# Nanobody edits against a gammaproteobacterial tyrosine phosphatase domain protein

The target was a tyrosine-specific protein phosphatase domain-containing protein from Gammaproteobacteria.

Target sequence: MKKPIKCCYWVVPGKVLAGEHPVGVGKLASSENLDALKEAAVTTFIDLTGEPEGLASYASLLDGQAYHRFSITNIATPRSPDITTAILDLIDQQATKEGVVYIHCRGGVGRTGTIIGCWLTRQGFKGANALLQLNKLWLQNPKSAESESPETKQQKDYILSWKENFDESSAIKWVSPSLSFIE

Its site comprised a strand (A66 to F70), a loop (R79 and S80), a helix (P81 to Q93) and a second loop (K163 to D167), flanked by A59 and R122. The binder was a 125-residue nanobody, numbered sequentially along its chain.

Starting sequence: QVQLVESGGGVVQPGRSLRLSCAASGSTSRIKAVGWYRQAPGKQRELVASISTEDGRINYADSVKGRFTISRDNSKNTMYLQMNSLKPEDTAVYYCYAFLREKIQTGVYTYEDYWGQGTQVTVSS

Structure prediction before any mutation:
């Protein structure tokens, strides 16, 4: 699946895309990536950044797409498991036959990786397998040459320990983690 | 807007119990989760317990599992934390917490935290 912008990766081709802030900060801010994401039929933007980071607001530049902000402190983990669960539920609700989700933080590395790792856990990738799958997907992003995703031990540990009291009958599964394949 | 007011803190001996209450007022229908955090001197605020208002999912910190019970009385817009078998390490300021979805305009939402003023719990011999 072709990537609509350079610093992103498909978590689920054509349904769930993760990456960096689509507009950027300060005098380097540009709508070019945002326009590319719109042309790629993104219907829902999930913004993990907070106002104190000073990133350019782009919600007013959307035309019919939904915007949801779940502020997570930079280089940190979500303050409550309920925040994480709400984000994962939103991804599942919006990643439908007609829906495409873009989820991002500032750089698309730490906070975004933390949430995607937890989402992969919900998909059935247990413990370290969620981190392994995340970093396999992360290779699509050229930033992978400089670091893993997520950035910090605290964020990696958050994924490793992520557990839910989750009703499996309501789950939407987009990825099969079965290891029955012959490699 | 939501306002949260805690009560029930105090000084107790180890092994004893306390019950905290949190009364919520304002736009309470938009609350997606409620809970309790605590902050000991010199430490970061940490989650103690939370409950989702949509499906009743409950989360506990490992350090309090089996000893603390969170509950909610929707008819009174009140949340409780029953704290049994208290230990000195439970000494902290306990904060009531609510997580809300705020609609800015059609299709644009932010998710915000609201906090109570805090109530002191001291467990000492």
């Amino acid at each position: 699946m072709k990537k609509p912008i350079k610093c992103c990766y498909w978590v689920v081709p054509g349904k769930v895309l993760a990456g960096e802030h689509p507009v950027g900060v300060g005098k380097l801010a540009s709508s070019e990536n945002l326009d590319a994401l719109k042309e790629a039929a993104v219907t829902t933007f999930i913004d993990l950044t907070g106002e104190p980071e000073g990133l350019a607001s782009y919600a007013s530049l959307l035309d019919g797409q939904a915007y949801h902000r779940f502020s997570i402190t930079n280089i940190a983990t979500p303050r409550s498991p309920d925040i994480t669960t709400a984000i994962l539920d939103l991804i599942d609700q919006q990643a439908t036959k007609e829906g495409v989700v873009y989820i991002h933080c500032r750089g698309g590395v730490g906070r975004t990786g933390t949430i995607i790792g937890c989402w992969l856990t919900r998909q059935g990738f247990k413990g370290a397998n969620a981190l392994l799958q995340l970093n396999k997907l992360w290779l699509q992003n050229p930033k992978s040459a400089e670091s893993e995703s997520p950035e910090t031990k605290q964020q990696k540990d958050y994924i490793l320990s992520w557990k839910e009291n989750f009703d499996e009958s309501s789950a939407i599964k987009w990825v099969s983690p079965s290891l029955s394949f012959i490699e | 807007q939501v306002q949260l007011v805690e009560s029930g803190g105090g000084v107790v001996q180890p092994g004893r119990s306390l019950r905290l209450s949190c009364a919520a007022s304002g736009s309470t229908s938009r609350i997606k989760a409620v809970g309790w955090y605590r902050q000991a001197p010199g430490k970061q605020r940490e989650l103690v317990a939370s409950i989702s208002t949509e499906d009743g999912r409950i989360n506990y910190a490992d350090s309090v599992k089996g000893r603390f019970t969170i509950s909610r009385d929707n008819s009174k817009n009140t949340m409780y934390l029953q704290m049994n078998s208290l230990k000195p390490e439970d000494t902290a300021v306990y904060y009531c917490y609510a997580f809300l979805r705020e609609k800015i305009q059609t299709g644009v939402y932010t998710y915000e935290d609201y906090w109570g003023q805090g109530t002191q719990v001291t467990v000492s011999s």

All structures were modelled, and every verdict on binding was a computed prediction rather than a measurement. Each round edited the best design so far, called the incumbent.

## Round 1: R57->N

The CDR2 edit R57->N scored below the starting design. Binder R57 had touched target T85 and formed a salt bridge with D89, despite lying near the positive R122. The shorter, neutral asparagine made no stable contact, suggesting that the bridge outweighed any repulsion.

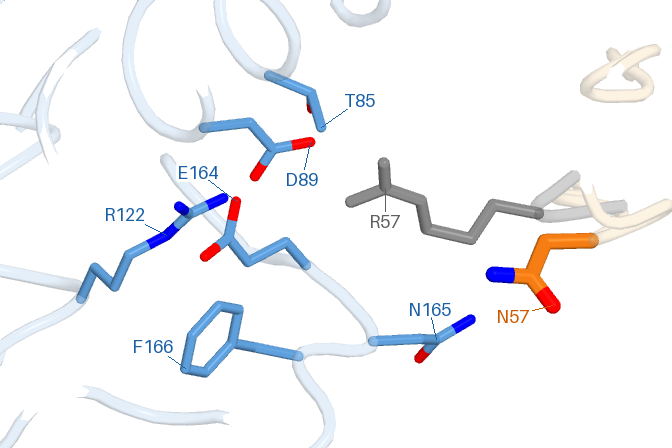
R57->N with target T85, D89 and R122, showing the old side chain in gray, the new in orange and target residues in blue. These views use one predicted model apiece and draw its polar contacts as dashes; the text follows the consensus of the predictions, so the two can differ.

## Round 2: N59->H/Y111->L

Together, N59->H in CDR2 and Y111->L in CDR3 were predicted to be damaging. Histidine still touched target P81. Leucine kept the backbone hydrogen bond to target R69 and touched F70 and I83, but lost the tyrosine's hydrogen bond and packing with H68. Among other changes, binder F99 moved off target F70, and binder K65 approached the like-charged target K163. Neither edit was isolated.

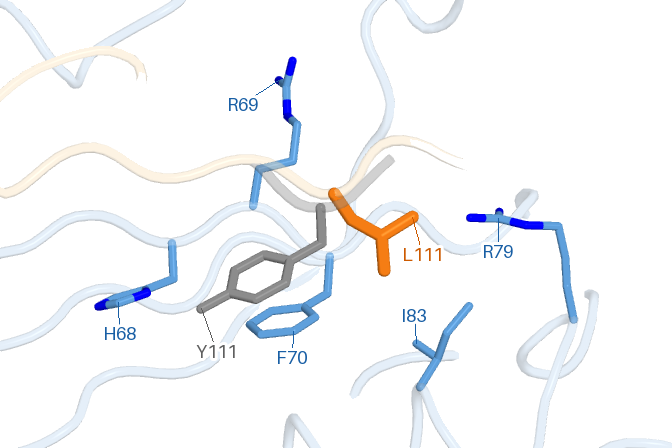
Y111->L with target H68, R69, F70 and I83.

## Round 3: Y109->N

Y109->N in CDR3 was predicted to be tolerated, scoring level with the incumbent, which was retained. Both residues touched target H68 and made backbone hydrogen bonds with Y67 and R69. Such strand pairing uses main-chain atoms, which probably made the ring dispensable.

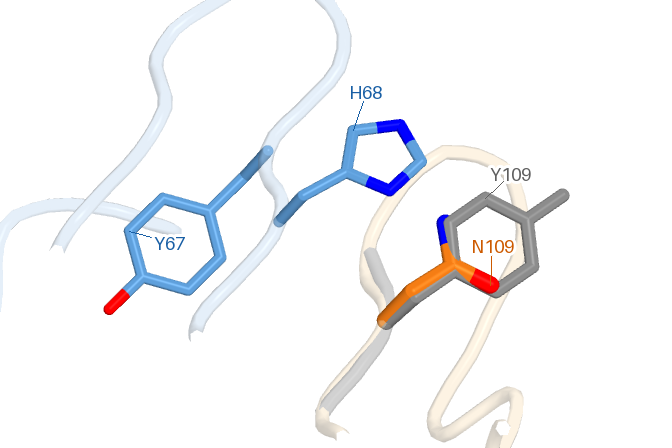
Y109->N with target Y67 and H68.

## Round 4: R57->S

With R57->S, the design scored below the incumbent. Like asparagine, serine gave up the salt bridge to target D89 and the contact with T85. A small polar group apparently could not replace arginine's reach and charge.

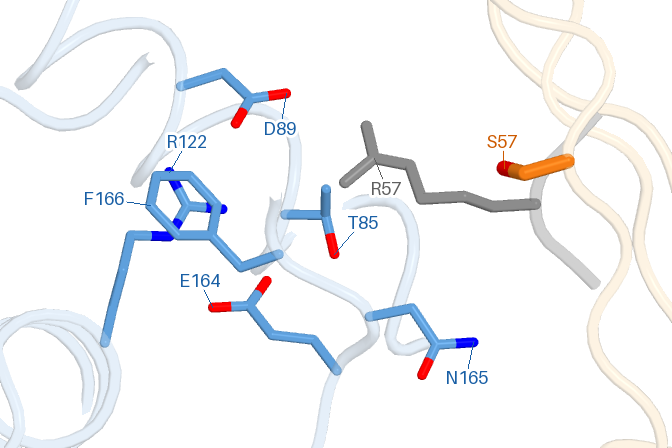
R57->S with target T85, D89 and R122.

## Round 5: F99->M

F99->M in CDR3 was predicted to be severely damaging. The phenylalanine had rested on a hydrophobic patch formed by target F70, I83 and A86. Methionine is also hydrophobic, though more flexible, but the complex could not be modelled reliably, leaving the cause uncertain.

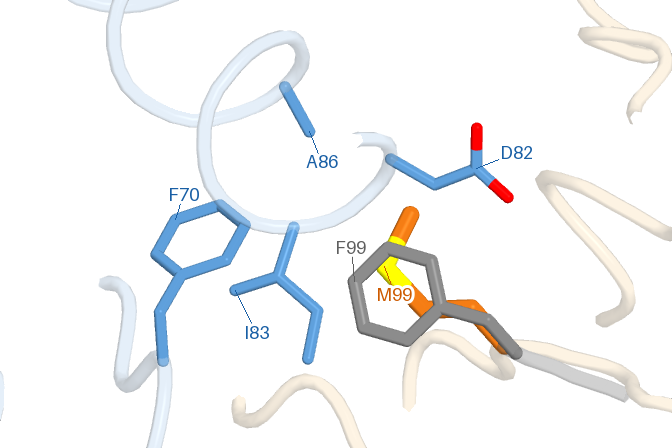
F99->M with target F70, I83 and A86.

## Round 6: F99->Y

F99->Y scored far below the incumbent. Tyrosine kept the contacts with target F70, I83 and A86, and binder R57 moved away from target R122, so the contacts did not explain the drop. The added hydroxyl may have been costly to bury in this nonpolar patch.

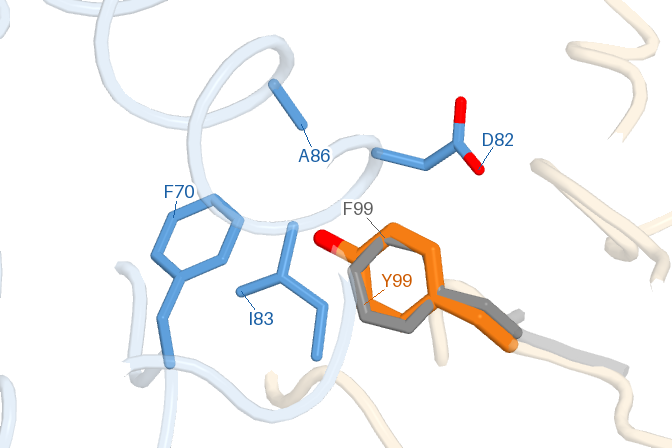
F99->Y with target F70, I83 and A86.

## Round 7: V108->F

The CDR3 edit V108->F scored about the same as the incumbent and was not kept. Phenylalanine lay against target A59 and Y67, as valine had. There seemed to be room for a larger hydrophobic group, but no reward for it.

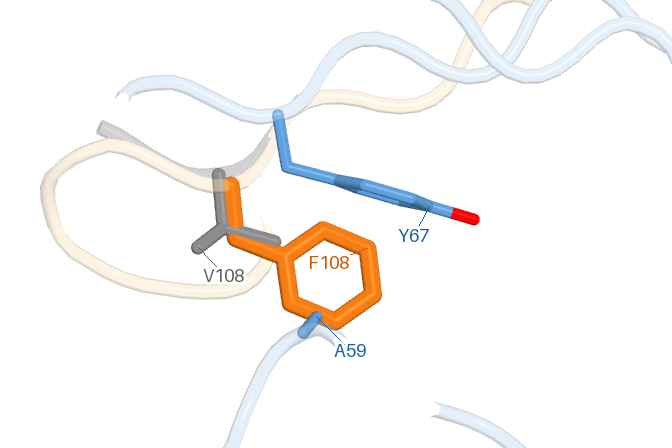
V108->F with target A59 and Y67.

## Round 8: I58->V/Y111->L

Combining I58->V in CDR2 with Y111->L was predicted to be damaging. Valine preserved the backbone hydrogen bond to target N165, while leucine again lost H68 and gained I83. The binder shifted, and its F99 exchanged target F70 for D82. The resemblance to round 2 implicated Y111->L, although that edit was never tested alone.

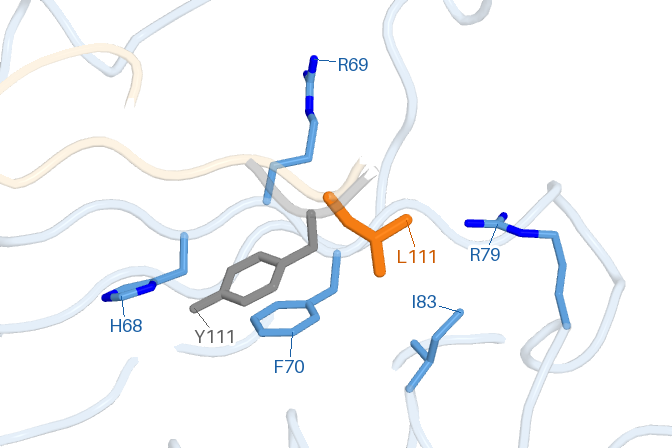
Y111->L with target H68, R69, F70 and I83.

## Round 9: Y97->V

Y97->V, at the base of CDR3, scored below the incumbent. Tyrosine had only grazed target S80 and I83; valine made no lasting contact, and the binder changed position. The ring may have supported the binding geometry more than its faint contacts implied.

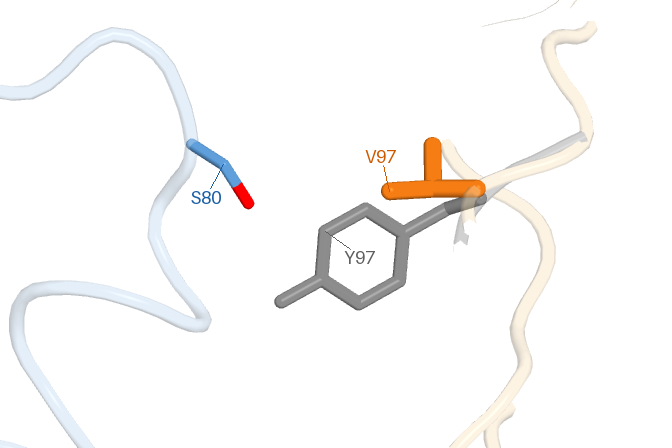
Y97->V with target S80, the old binder superimposed on the new pose.

## Round 10: A33->I

A33->I in CDR1 scored far above the incumbent and replaced it. Both residues touched target D82, but the larger, branched isoleucine plausibly filled space beside the helix. Binder framework residue Y37 gained contact with target P81 and a hydrogen bond to D82. Binder N59 reached target F166, while binder I58 lost its backbone hydrogen bond to N165. The benefit thus appeared to extend beyond the edited site.

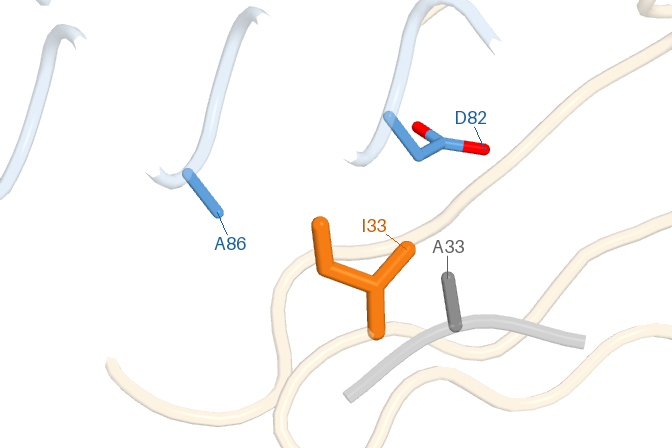
A33->I with target D82 and A86.

## Round 11: R57->F/G107->Y

The pair R57->F/G107->Y was predicted to be strongly damaging relative to the new incumbent. Phenylalanine lost arginine's salt bridge to target D89 and its contact with F166. Binder N59 and D62 also let go of target F166 and N165, respectively. In CDR3, tyrosine kept glycine's backbone bond to target Y67 and added contacts with G64 and A66. Rounds 1 and 4 made the arginine's removal the likelier cause.

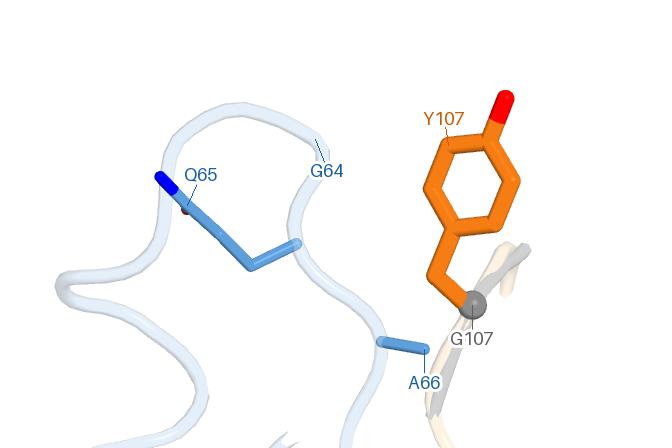
G107->Y with target G64, Q65 and A66.

## Round 12: R57->H/G107->Q

R57->H/G107->Q scored far below the incumbent. Histidine, shorter than arginine and usually neutral, held no target contact. Glutamine retained the pairing with target Y67, touched A66 and hydrogen-bonded to the G64 backbone. Binder L47, S50 and D62 lost their links to target P81, D82 and N165, respectively. The edits' separate effects were unresolved.

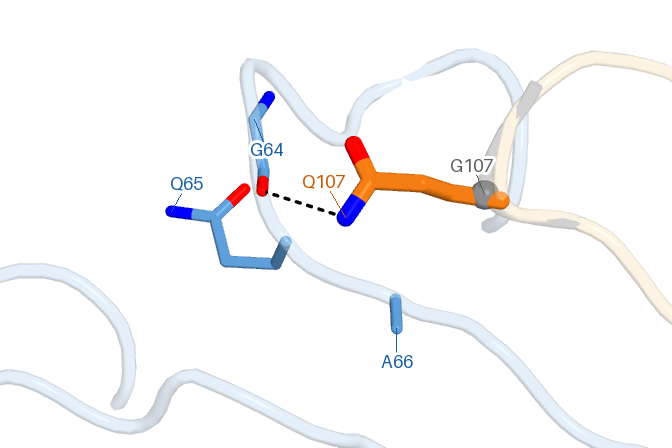
G107->Q with target G64, Q65 and A66.

## Round 13: I58->K

I58->K in CDR2 was predicted to be tolerated but brought no gain, so the incumbent stood. Both residues only brushed target N165 and F166, which probably explained why exchanging a hydrophobic side chain for a charged one mattered little.

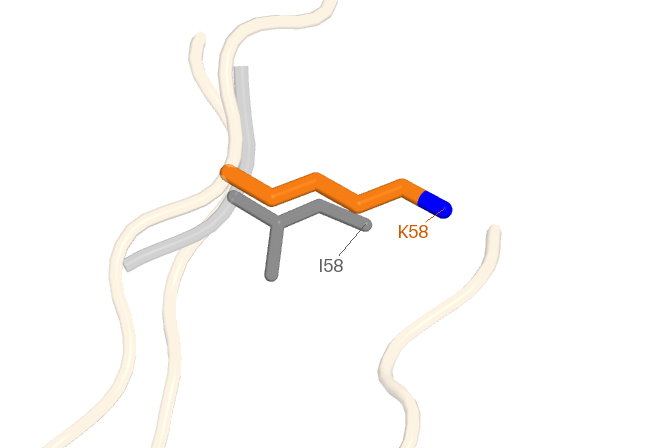
I58->K, with no target residue near enough to be drawn.

## Round 14: N59->L

A large drop in score followed N59->L in CDR2. Asparagine had rested against target F166, whereas leucine merely skimmed D82. Binder Y37 gained a hydrogen bond to target S80, but binder F99 lost target A86. Although similar in size, leucine lacks the polar amide, which may have helped to seat CDR2.

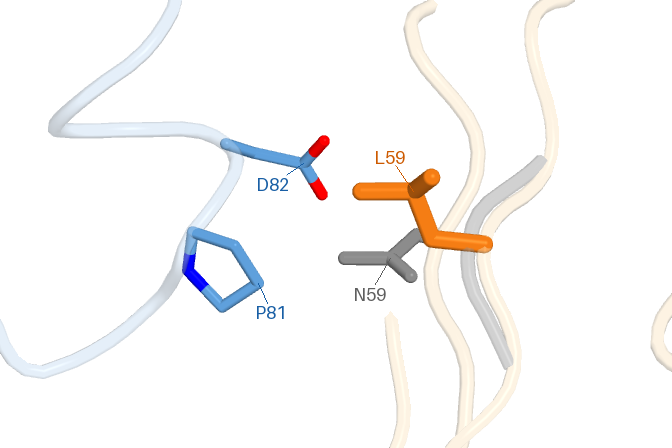
N59->L with target P81 and D82, the old binder superimposed on the new pose.

## Round 15: Y97->H

Y97->H was predicted to be damaging. In this incumbent, tyrosine hydrogen-bonded to target S80 and lay against S80 and D82. Histidine touched and hydrogen-bonded to D82 alone, and binder N59 lost target F166. As with valine, the shorter side chain seemed unable to reach S80.

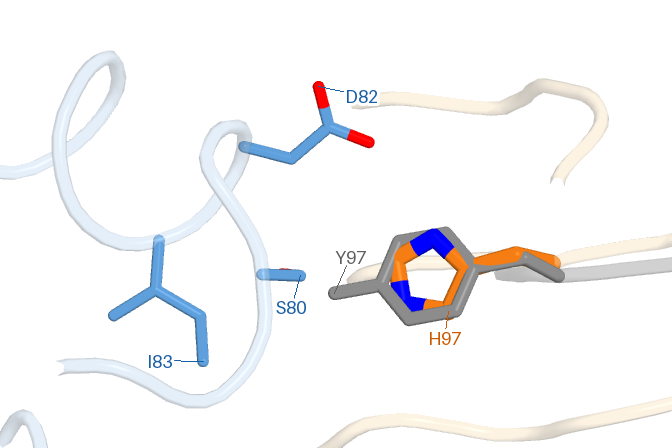
Y97->H with target S80, D82 and I83.

## Round 16: F99->L/T110->E

The CDR3 pair F99->L/T110->E was predicted to be advantageous and became the incumbent. Leucine kept only target I83 of phenylalanine's three partners. Glutamate lay against target R69, as threonine had; their opposite charges may have helped, although no salt bridge was modelled. Binder E54 also gained a hydrogen bond to target Q93. Neither edit could be credited alone.

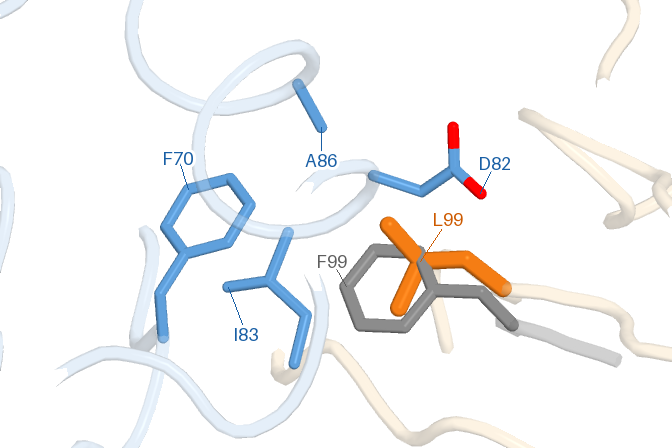
F99->L with target F70, I83 and A86.

## Round 17: G107->T

G107->T in CDR3 scored on a par with the incumbent and was not adopted. Threonine kept the backbone pairing with target Y67, touched A66 and hydrogen-bonded to the Q65 backbone. Glycine was therefore not required here, yet the extra contacts gave no predicted benefit.

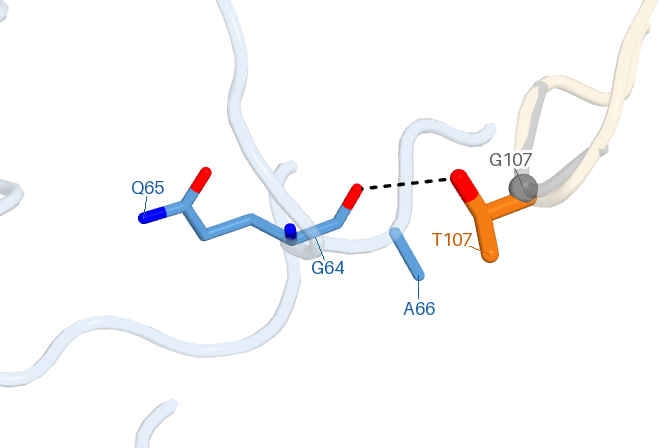
G107->T with target G64, Q65 and A66.

## Final design

The best design carried A33->I/F99->L/T110->E. It scored far above the start, with a confidently predicted interface.

Final sequence: QVQLVESGGGVVQPGRSLRLSCAASGSTSRIKIVGWYRQAPGKQRELVASISTEDGRINYADSVKGRFTISRDNSKNTMYLQMNSLKPEDTAVYYCYALLREKIQTGVYEYEDYWGQGTQVTVSS

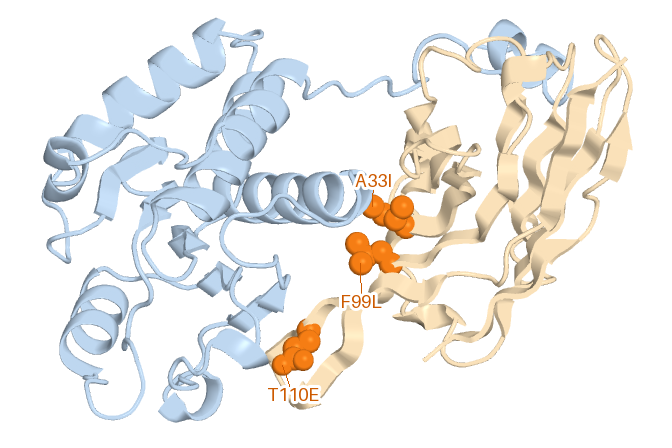
The final complex, with the target in pale blue, the binder in pale orange and side chains differing from the start as orange spheres.

## What the predictions favored

At the target helix, the predictions favored a branched hydrophobic residue at binder position 33, against D82 and A86, and arginine at 57, bridging to D89. They also favored binder Y97 reaching target S80 and binder N59 beside target F166. Binder position 99 suited a nonpolar side chain on target I83, either phenylalanine or, alongside E110, leucine.

Along the target strand, binder positions 107, 109 and 111 paired through their backbones. Side chains at 107 to 109 tolerated some change, whereas tyrosine, hydrogen-bonded to target H68, appeared preferable at 111. Binder Y37, S50 and D113 supplied polar contacts to target D82 and R79 but were never varied.

The predictions argued against replacing R57, shortening Y97, placing leucine at 59 or probably 111, and using methionine or tyrosine at 99.